The target is a nucleotidase from Bacillales.

Target sequence: MKSGKVLTIGIDIDGTVTSPSSIVPLMNECFGKNLRYEDCLEYNLANIYKITDEEFADWLDQYGERLYHEAPVHGNADQILRSWHQEHKLIYISAREDRHREVTLNWFSRYHIPYDEVDLIGSHDKLASARKWEVNLFLEDRLENALQLSEELEIPIFLFDTPYNQGVLPDFIHRVYTWEEVNHKVKQLFPQTASR

Starting minibinder sequence: QPIDVNELSPEDQAIYAAVRRQALAKYEALIEEKKAEYGEDIVVSKELVAVVEDGILTITITYIWYEADGPDEDAQSETDIQEFREQ

Co-folded model of the target and the binder:
């Protein structure tokens, strides 16, 4: 086994481990729309579907368990996460409410996705959890979260490219398109042999 | 000079979204092409940069590929540049 630093990897769930497009077909069905995922240019889907934030929250209360249960894996996230867990700690920090713990853990089990912690905080404010676990890097799909974490923690943030997170990124945020690209960049930034 | 997409006009945001969809389609085709040419250990990525100057929206798309365990200096790239007159 090669020597190297054991990383504590902070990982968002929705849109990062799960496919970011998975919500669109279900919302289209429920709200009578025919929107394409690639045209959803902002994170707040209530604005995209022209409903109130309360209507979206009610929808999520009604359909969230189905959404979480049926979500596809984002590319080959499962394979890369299994490989990472051989050497690293995996801390999932998610805006999902804790009441969705069972469907969340069942989903992880179904895809053989390992974890050290699954922290369902019910909030997009992930800073306290990221500090608690002393994460060395963080994977996200939401631009506002990535900006907050990069500004406060000064750690590498990997932002998965989506139609709703386009913009100029500060130096700590690395835009990525696939889990293979993330895996490459993590190896580049945290080589197996210590650099000195 | 790069501009945040959310600072673009709504018309220019729609143009950017269309270009991004086109780039995604080419990116997916490039993955298949490069894996067939160089093997399954090839990684392909893309970058889009938007600039607005003198009423012209310029979107530069750079496709990058490299071996997953190879050095970064061996990466290869291809660039596409599209210009649109801002309304």
């Amino acid at each position: 086994m090669k020597s190297g630093k054991v990383l504590t990897i902070g990982i968002d769930i929705d849109g990062t481990v799960t496919s970011p497009s998975s919500i669109v077909p279900l919302m289209n069905e429920c709200f009578g729309k025919n929107l394409r995922y690639e045209d959803c240019l902002e994170y707040n889907l209530a604005n995209i579907y022209k409903i109130t934030d309360e209507e979206f929250a009610d929808w999520l209360d009604q359909y969230g368990e189905r959404l979480y249960h049926e979500a596809p894996v984002h590319g080959n996230a499962d394979q890369i996460l299994r490989s990472w867990h051989q050497e690293h700690k995996l801390i999932y920090i998610s805006a999902r409410e804790d009441r969705h713990r069972e469907v969340t853990l069942n989903w992880f089990s179904r895809y053989h996705i390992p974890y050290d912690e699954v922290d369902l905080i019910g909030s997009h404010d992930k800073l306290a959890s990221a500090r608690k676990w002393e994460v060395n890097l963080f994977l996200e799909d939401r631009l506002e979260n990535a900006l907050q974490l990069s500004e406060e923690l000064e750690i590498p943030i990997f932002l998965f490219d989506t139609p709703y997170n386009q913009g100029v990124l500060p130096d700590f945020i690395h835009r990525v398109y696939t889990w293979e690209e993330v895996n490459h960049k993590v190896k580049q930034l945290f080589p197996q042999t210590a650099s000195r | 000079q790069p501009i945040d997409v959310n600072e673009l006009s709504p018309e220019d945001q729609a143009i950017y979204a269309a270009v991004r969809r086109q780039a995604l389609a080419k990116y997916e085709a490039l993955i298949e092409e490069k894996k067939a040419e160089y093997g399954e250990d090839i990684v392909v990525s893309k970058e889009l940069v938007a600039v607005v100057e003198d009423g012209i929206l310029t979107i530069t798309i750079t496709y990058i590929w490299y071996e997953a365990d190879g050095p970064d200096e061996d990466a290869q790239s291809e660039t596409d540049i599209q210009e649109f007159r801002e309304q």

Every structure and every effect on binding described here was computed rather than measured.

## Step 1: Y16T

The starting design was the first template, the best design so far against which a substitution was judged. Y16T replaced a tyrosine in the binder's first helix that lay against target Q166 and hydrogen-bonded to it. Predicted binding showed a large loss. The variant could not be placed reliably, perhaps because threonine is too short to reach Q166.

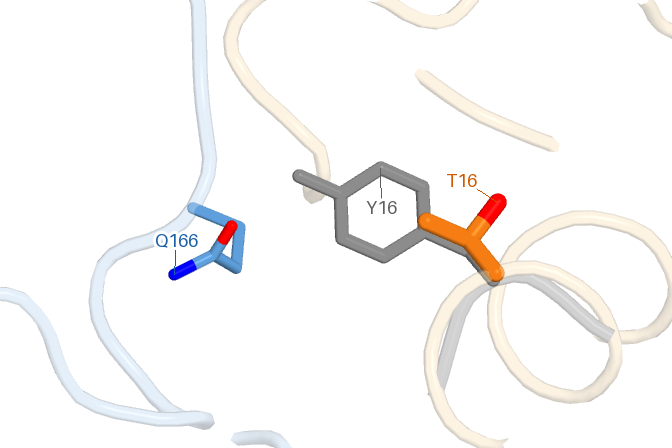
Y16T beside target Q166, with the old side chain in gray, the new one in orange and the target in blue. Only one of the repeated predictions is pictured each time, with dashes for its possible hydrogen bonds; some don't hold up in repeat predictions, and the text doesn't count them.

## Step 2: I3V

I3V shortened a binder loop residue that only grazed target V168. Predicted affinity held about level, and the template stayed. Valine made the same glancing contact.

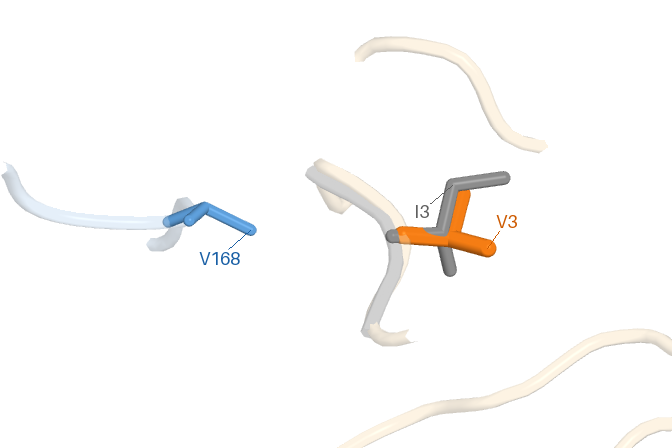
I3V beside target V168.

## Step 3: Y66R

Y66R replaced a ring on the binder's second strand that rested on target H184. With it in the sequence, expected affinity was far lower. No dependable pose emerged, suggesting that a flexible, charged chain could not stand in for the ring.

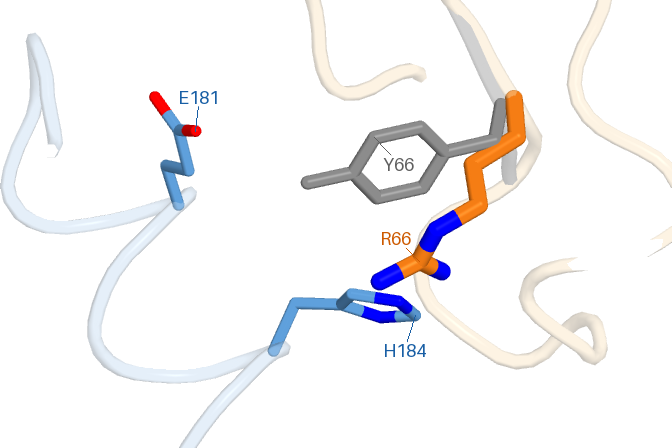
Y66R with target E181 and H184.

## Step 4: G70A

G70A added a methyl group where a binder loop brushed target H184. The variant showed essentially no change in predicted affinity and was not kept. Alanine had no consistent contact with the target.

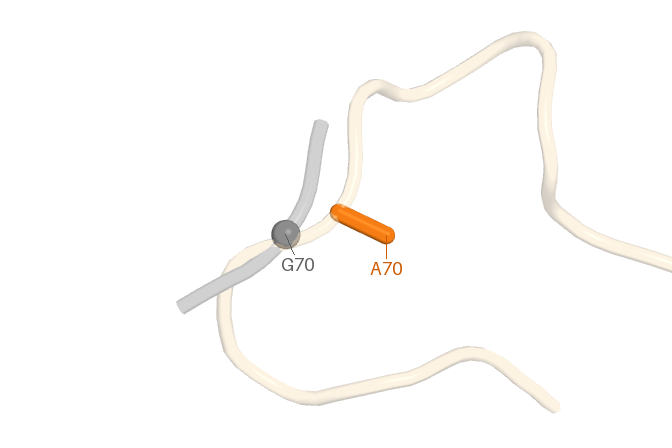
A close-up of G70A.

## Step 5: E47Y

E47Y altered a position on the binder's first strand that lightly touched target Y177. The variant was modelled as a much poorer binder, with no trustworthy pose. The glutamate's faint contact does not explain so large a loss.

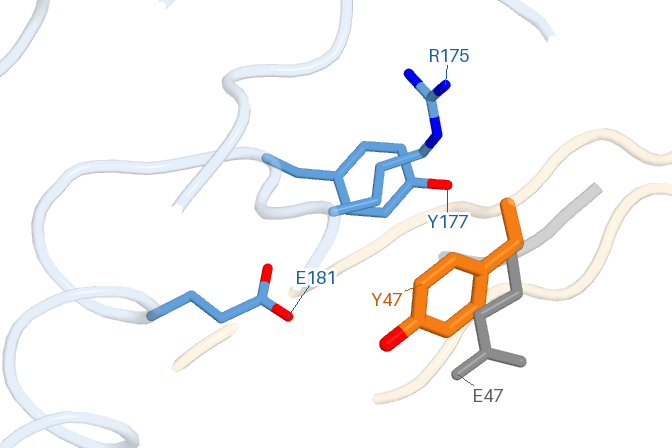
E47Y with target R175, Y177 and E181.

## Step 6: R20Q

R20Q removed a charge from the binder's first helix, where arginine formed salt bridges with target E38 and D161 and lay against T162 and P163. Predicted binding fell far below the template's. The complex had no reliable arrangement, plausibly because the shorter, neutral glutamine cannot form salt bridges.

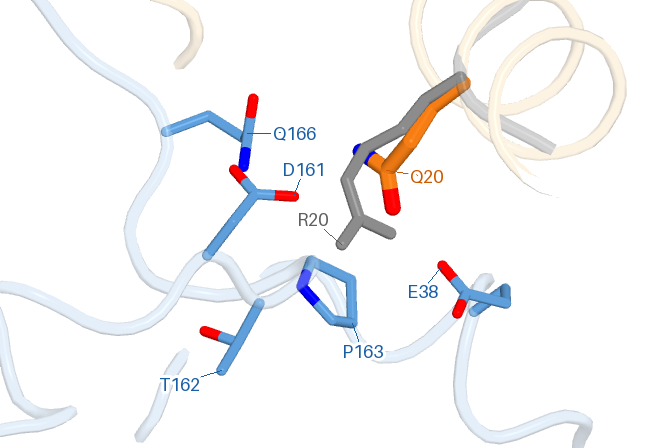
R20Q with target E38, D161, T162, P163 and Q166.

## Step 7: I3M

I3M put a longer side chain where the binder's isoleucine skimmed target V168. Computed affinity was roughly retained, and the template stood. Methionine touched V168 as lightly as isoleucine and valine had, so this position appeared to contribute little.

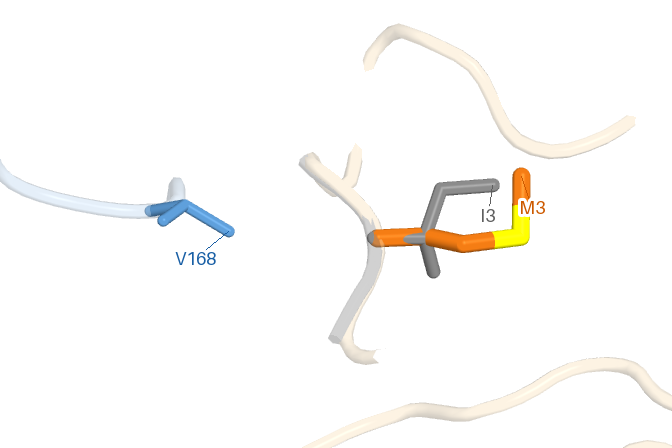
I3M beside target V168.

## Step 8: Y27E

Y27E replaced a tyrosine in the binder's first helix that just reached target Y177 and T178. With glutamate there, predicted affinity dropped sharply. No convincing pose was found. The old contacts were too slight to explain this, though a short, acidic side chain may be unwelcome here.

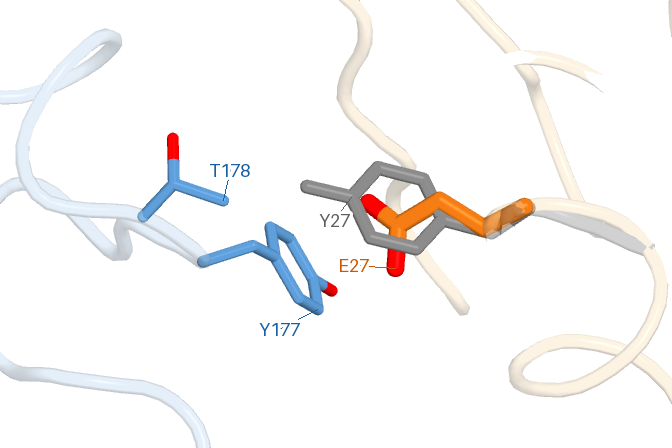
Y27E with target Y177 and T178.

## Step 9: R20E

R20E reversed the charge of the binder residue that paired with target E38 and D161. The variant showed a large loss in predicted affinity. Its placement was uncertain, but repulsion from those acids is a likely cause.

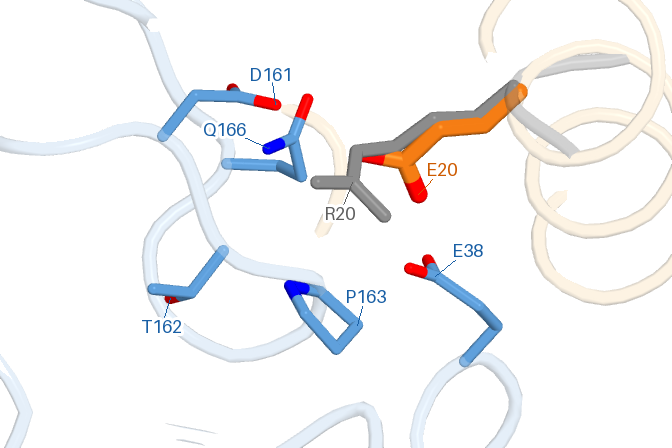
R20E with target E38, D161, T162, P163 and Q166.

## Step 10: K46L

K46L replaced a lysine on the binder's first strand that formed a salt bridge with target D161, leaned on Y177 and hydrogen-bonded to it through the backbone. The variant was modelled as a far better binder and became the template.

Leucine kept only the packing against Y177. Binder L24 also settled onto that ring, and binder S45 gained a hydrogen bond to target E181, while binder D4 and D72 lost theirs to target V168 and Q188. Nonpolar cover for Y177 was probably worth more than a salt bridge from this position.

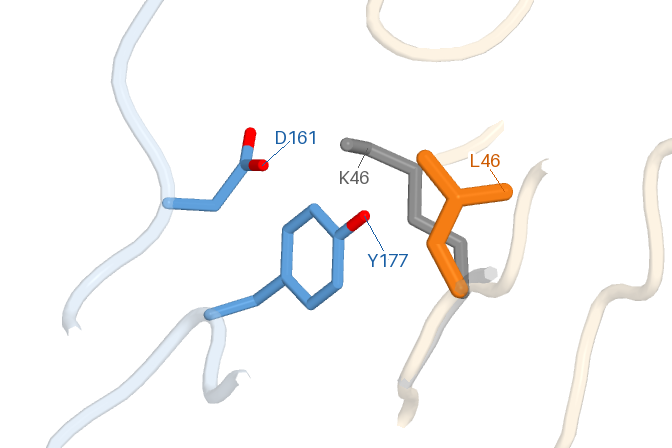
K46L with target D161 and Y177.

## Step 11: L48K

L48K introduced a charge further along that strand, where leucine had little contact with target Y177. Predicted binding showed a gain, making K46L+L48K the template.

Lysine formed a salt bridge with target D161 and hydrogen bonds with Q166 and Y177, while binder R20 gained contact with target T162. These interactions apparently outweighed the nearby positive charge of target R175.

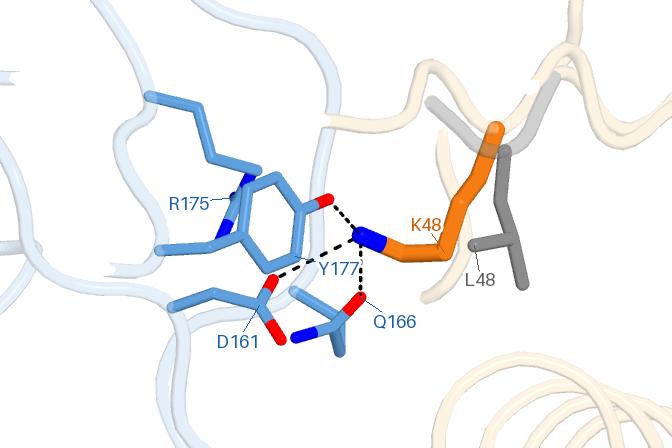
L48K with target D161, Q166, R175 and Y177.

## Step 12: L46M

L46M exchanged the binder leucine that, in this template, met target Y177 through both packing and a backbone hydrogen bond. Predicted affinity was about the same, so leucine stayed. Methionine still lay against Y177, although that bond and the one from binder S45 to target E181 disappeared. Either nonpolar chain seemed to suit the ring.

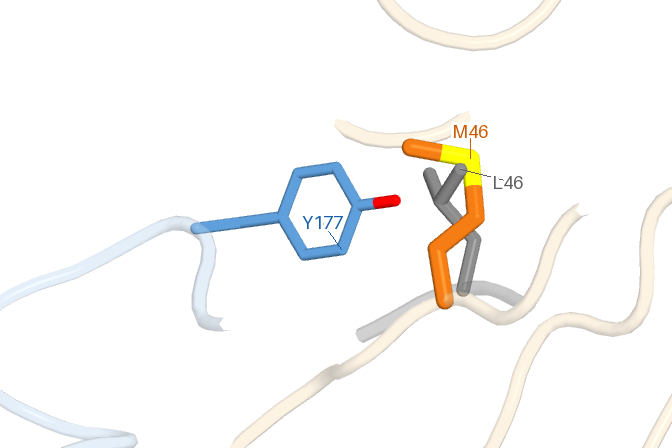
L46M beside target Y177.

## Step 13: R20K

R20K kept the charge of the binder arginine that bridged target E38 and D161 and contacted T162, P163 and Q166. Once lysine was in place, expected affinity was far lower.

Lysine held only D161 and Q166, and binder A17, S45 and L46 also lost interactions. Taken with R20Q and R20E, this suggests that the site needs arginine's reach and broad, flat end group as well as its charge.

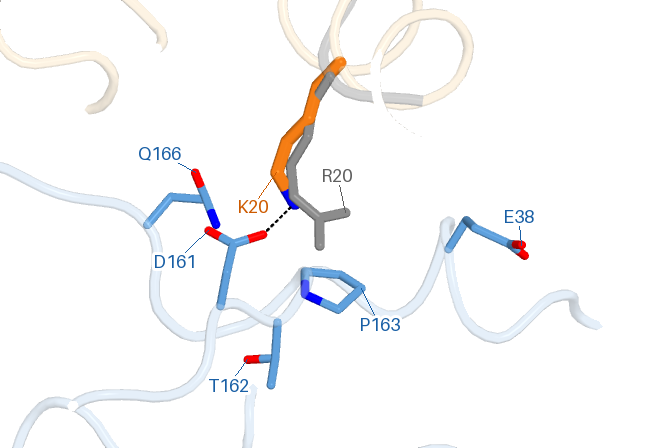
R20K with target E38, D161, T162, P163 and Q166.

## Step 14: K48E

K48E reversed the charge of the binder lysine that paired with target D161 and hydrogen-bonded to Q166 and Y177. The variant suffered a large loss in computed affinity.

Glutamate kept the bond to Y177 but put a negative charge beside D161, probably repelling it. Binder Y16 also lost its hold on target Q166, and new hydrogen bonds elsewhere did not compensate.

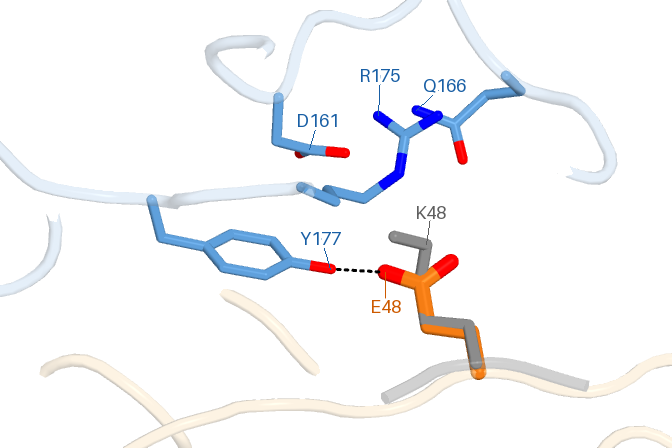
K48E with target D161, Q166, R175 and Y177.

## Step 15: A17Y

A17Y enlarged a residue in the binder's first helix that sat against target L41. The variant was predicted to be an improved binder, and A17Y+K46L+L48K became the template.

Tyrosine reached both L41 and Q166, likely covering surface that alanine could not. Binder D4 regained its hydrogen bond to the backbone of target V168, while binder R20 lost contact with target T162 and binder L46 lost its backbone bond to target Y177.

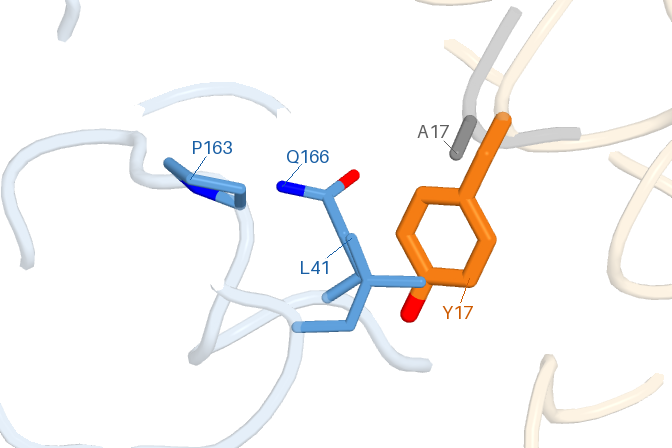
A17Y with target L41, P163 and Q166.

## Step 16: S45R

S45R replaced the serine on the binder's first strand that hydrogen-bonded to target E181. Predicted binding showed a loss relative to the template. Arginine lay against E181 without forming a salt bridge, although one appeared between binder K35 and target E180. A short hydrogen-bond donor seemed to fit the spacing better.

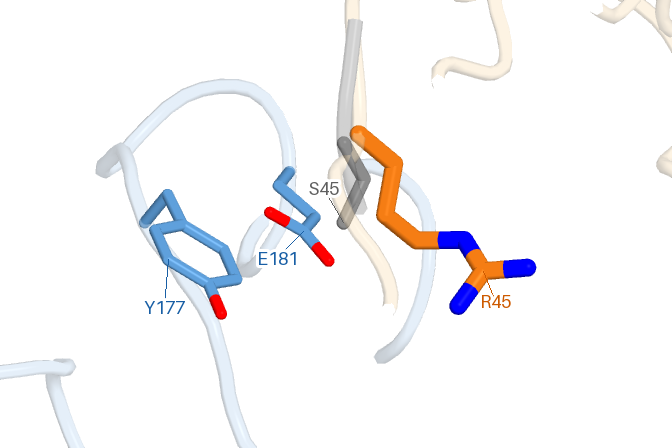
S45R with target Y177 and E181.

## Step 17: Y27R

Y27R changed a binder tyrosine that by now rested on target Y177. Predicted affinity was roughly maintained, and tyrosine stayed. Arginine preserved the packing, though binder K48 lost its hydrogen bond to target Q166. Its long chain may offer surface that glutamate lacked, but Y27E was tried on a different template.

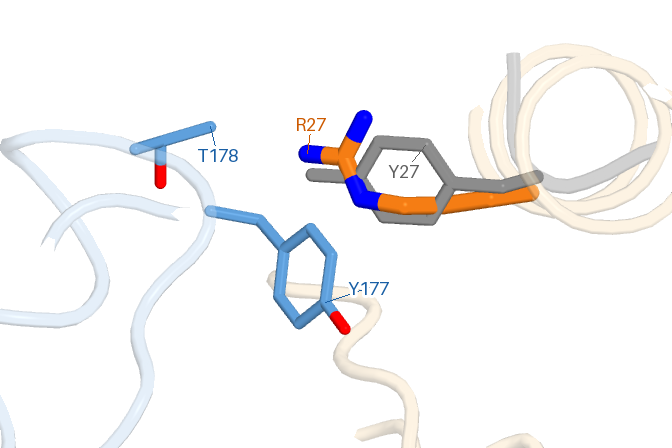
Y27R with target Y177 and T178.

## Step 18: Y17F

Y17F removed the hydroxyl from the binder ring lying against target L41 and Q166. With phenylalanine there, expected affinity was about unchanged, and the template stood. Both contacts survived, suggesting that the ring supplied the advantage over alanine.

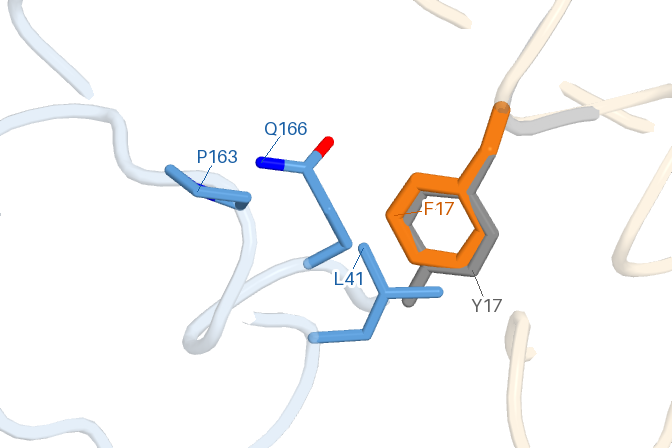
Y17F with target L41, P163 and Q166.

## What the predictions favor

The best design was A17Y+K46L+L48K, with far better predicted binding than the start and a confidently modelled interface.

Final sequence: QPIDVNELSPEDQAIYYAVRRQALAKYEALIEEKKAEYGEDIVVSLEKVAVVEDGILTITITYIWYEADGPDEDAQSETDIQEFREQ

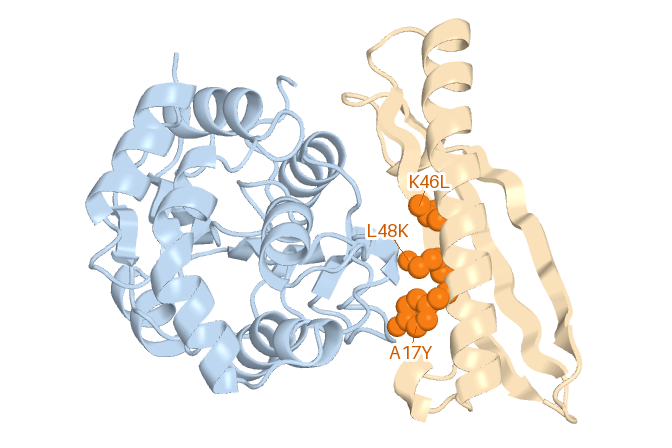
The final complex, with the target in pale blue, the binder in pale orange and the side chains changed by A17Y+K46L+L48K as orange spheres.

The predictions favor positive charge around target D161, supplied by arginine at binder position 20 and lysine at 48. Against target Y177, they favor leucine or methionine at binder position 46 and accept tyrosine or arginine at 27. Aromatic rings suit binder position 16 against target Q166, 17 against L41 and Q166, and 66 against H184. A small serine at binder position 45 suits target E181, while binder positions 3 and 70 tolerated the substitutions tried.

In the binder, the predictions argue against glutamate at 20, 27 or 48, glutamine or even lysine at 20, arginine at 45, and giving up the rings at 16 or 66. They also disfavor tyrosine at 47, for reasons the contacts leave open.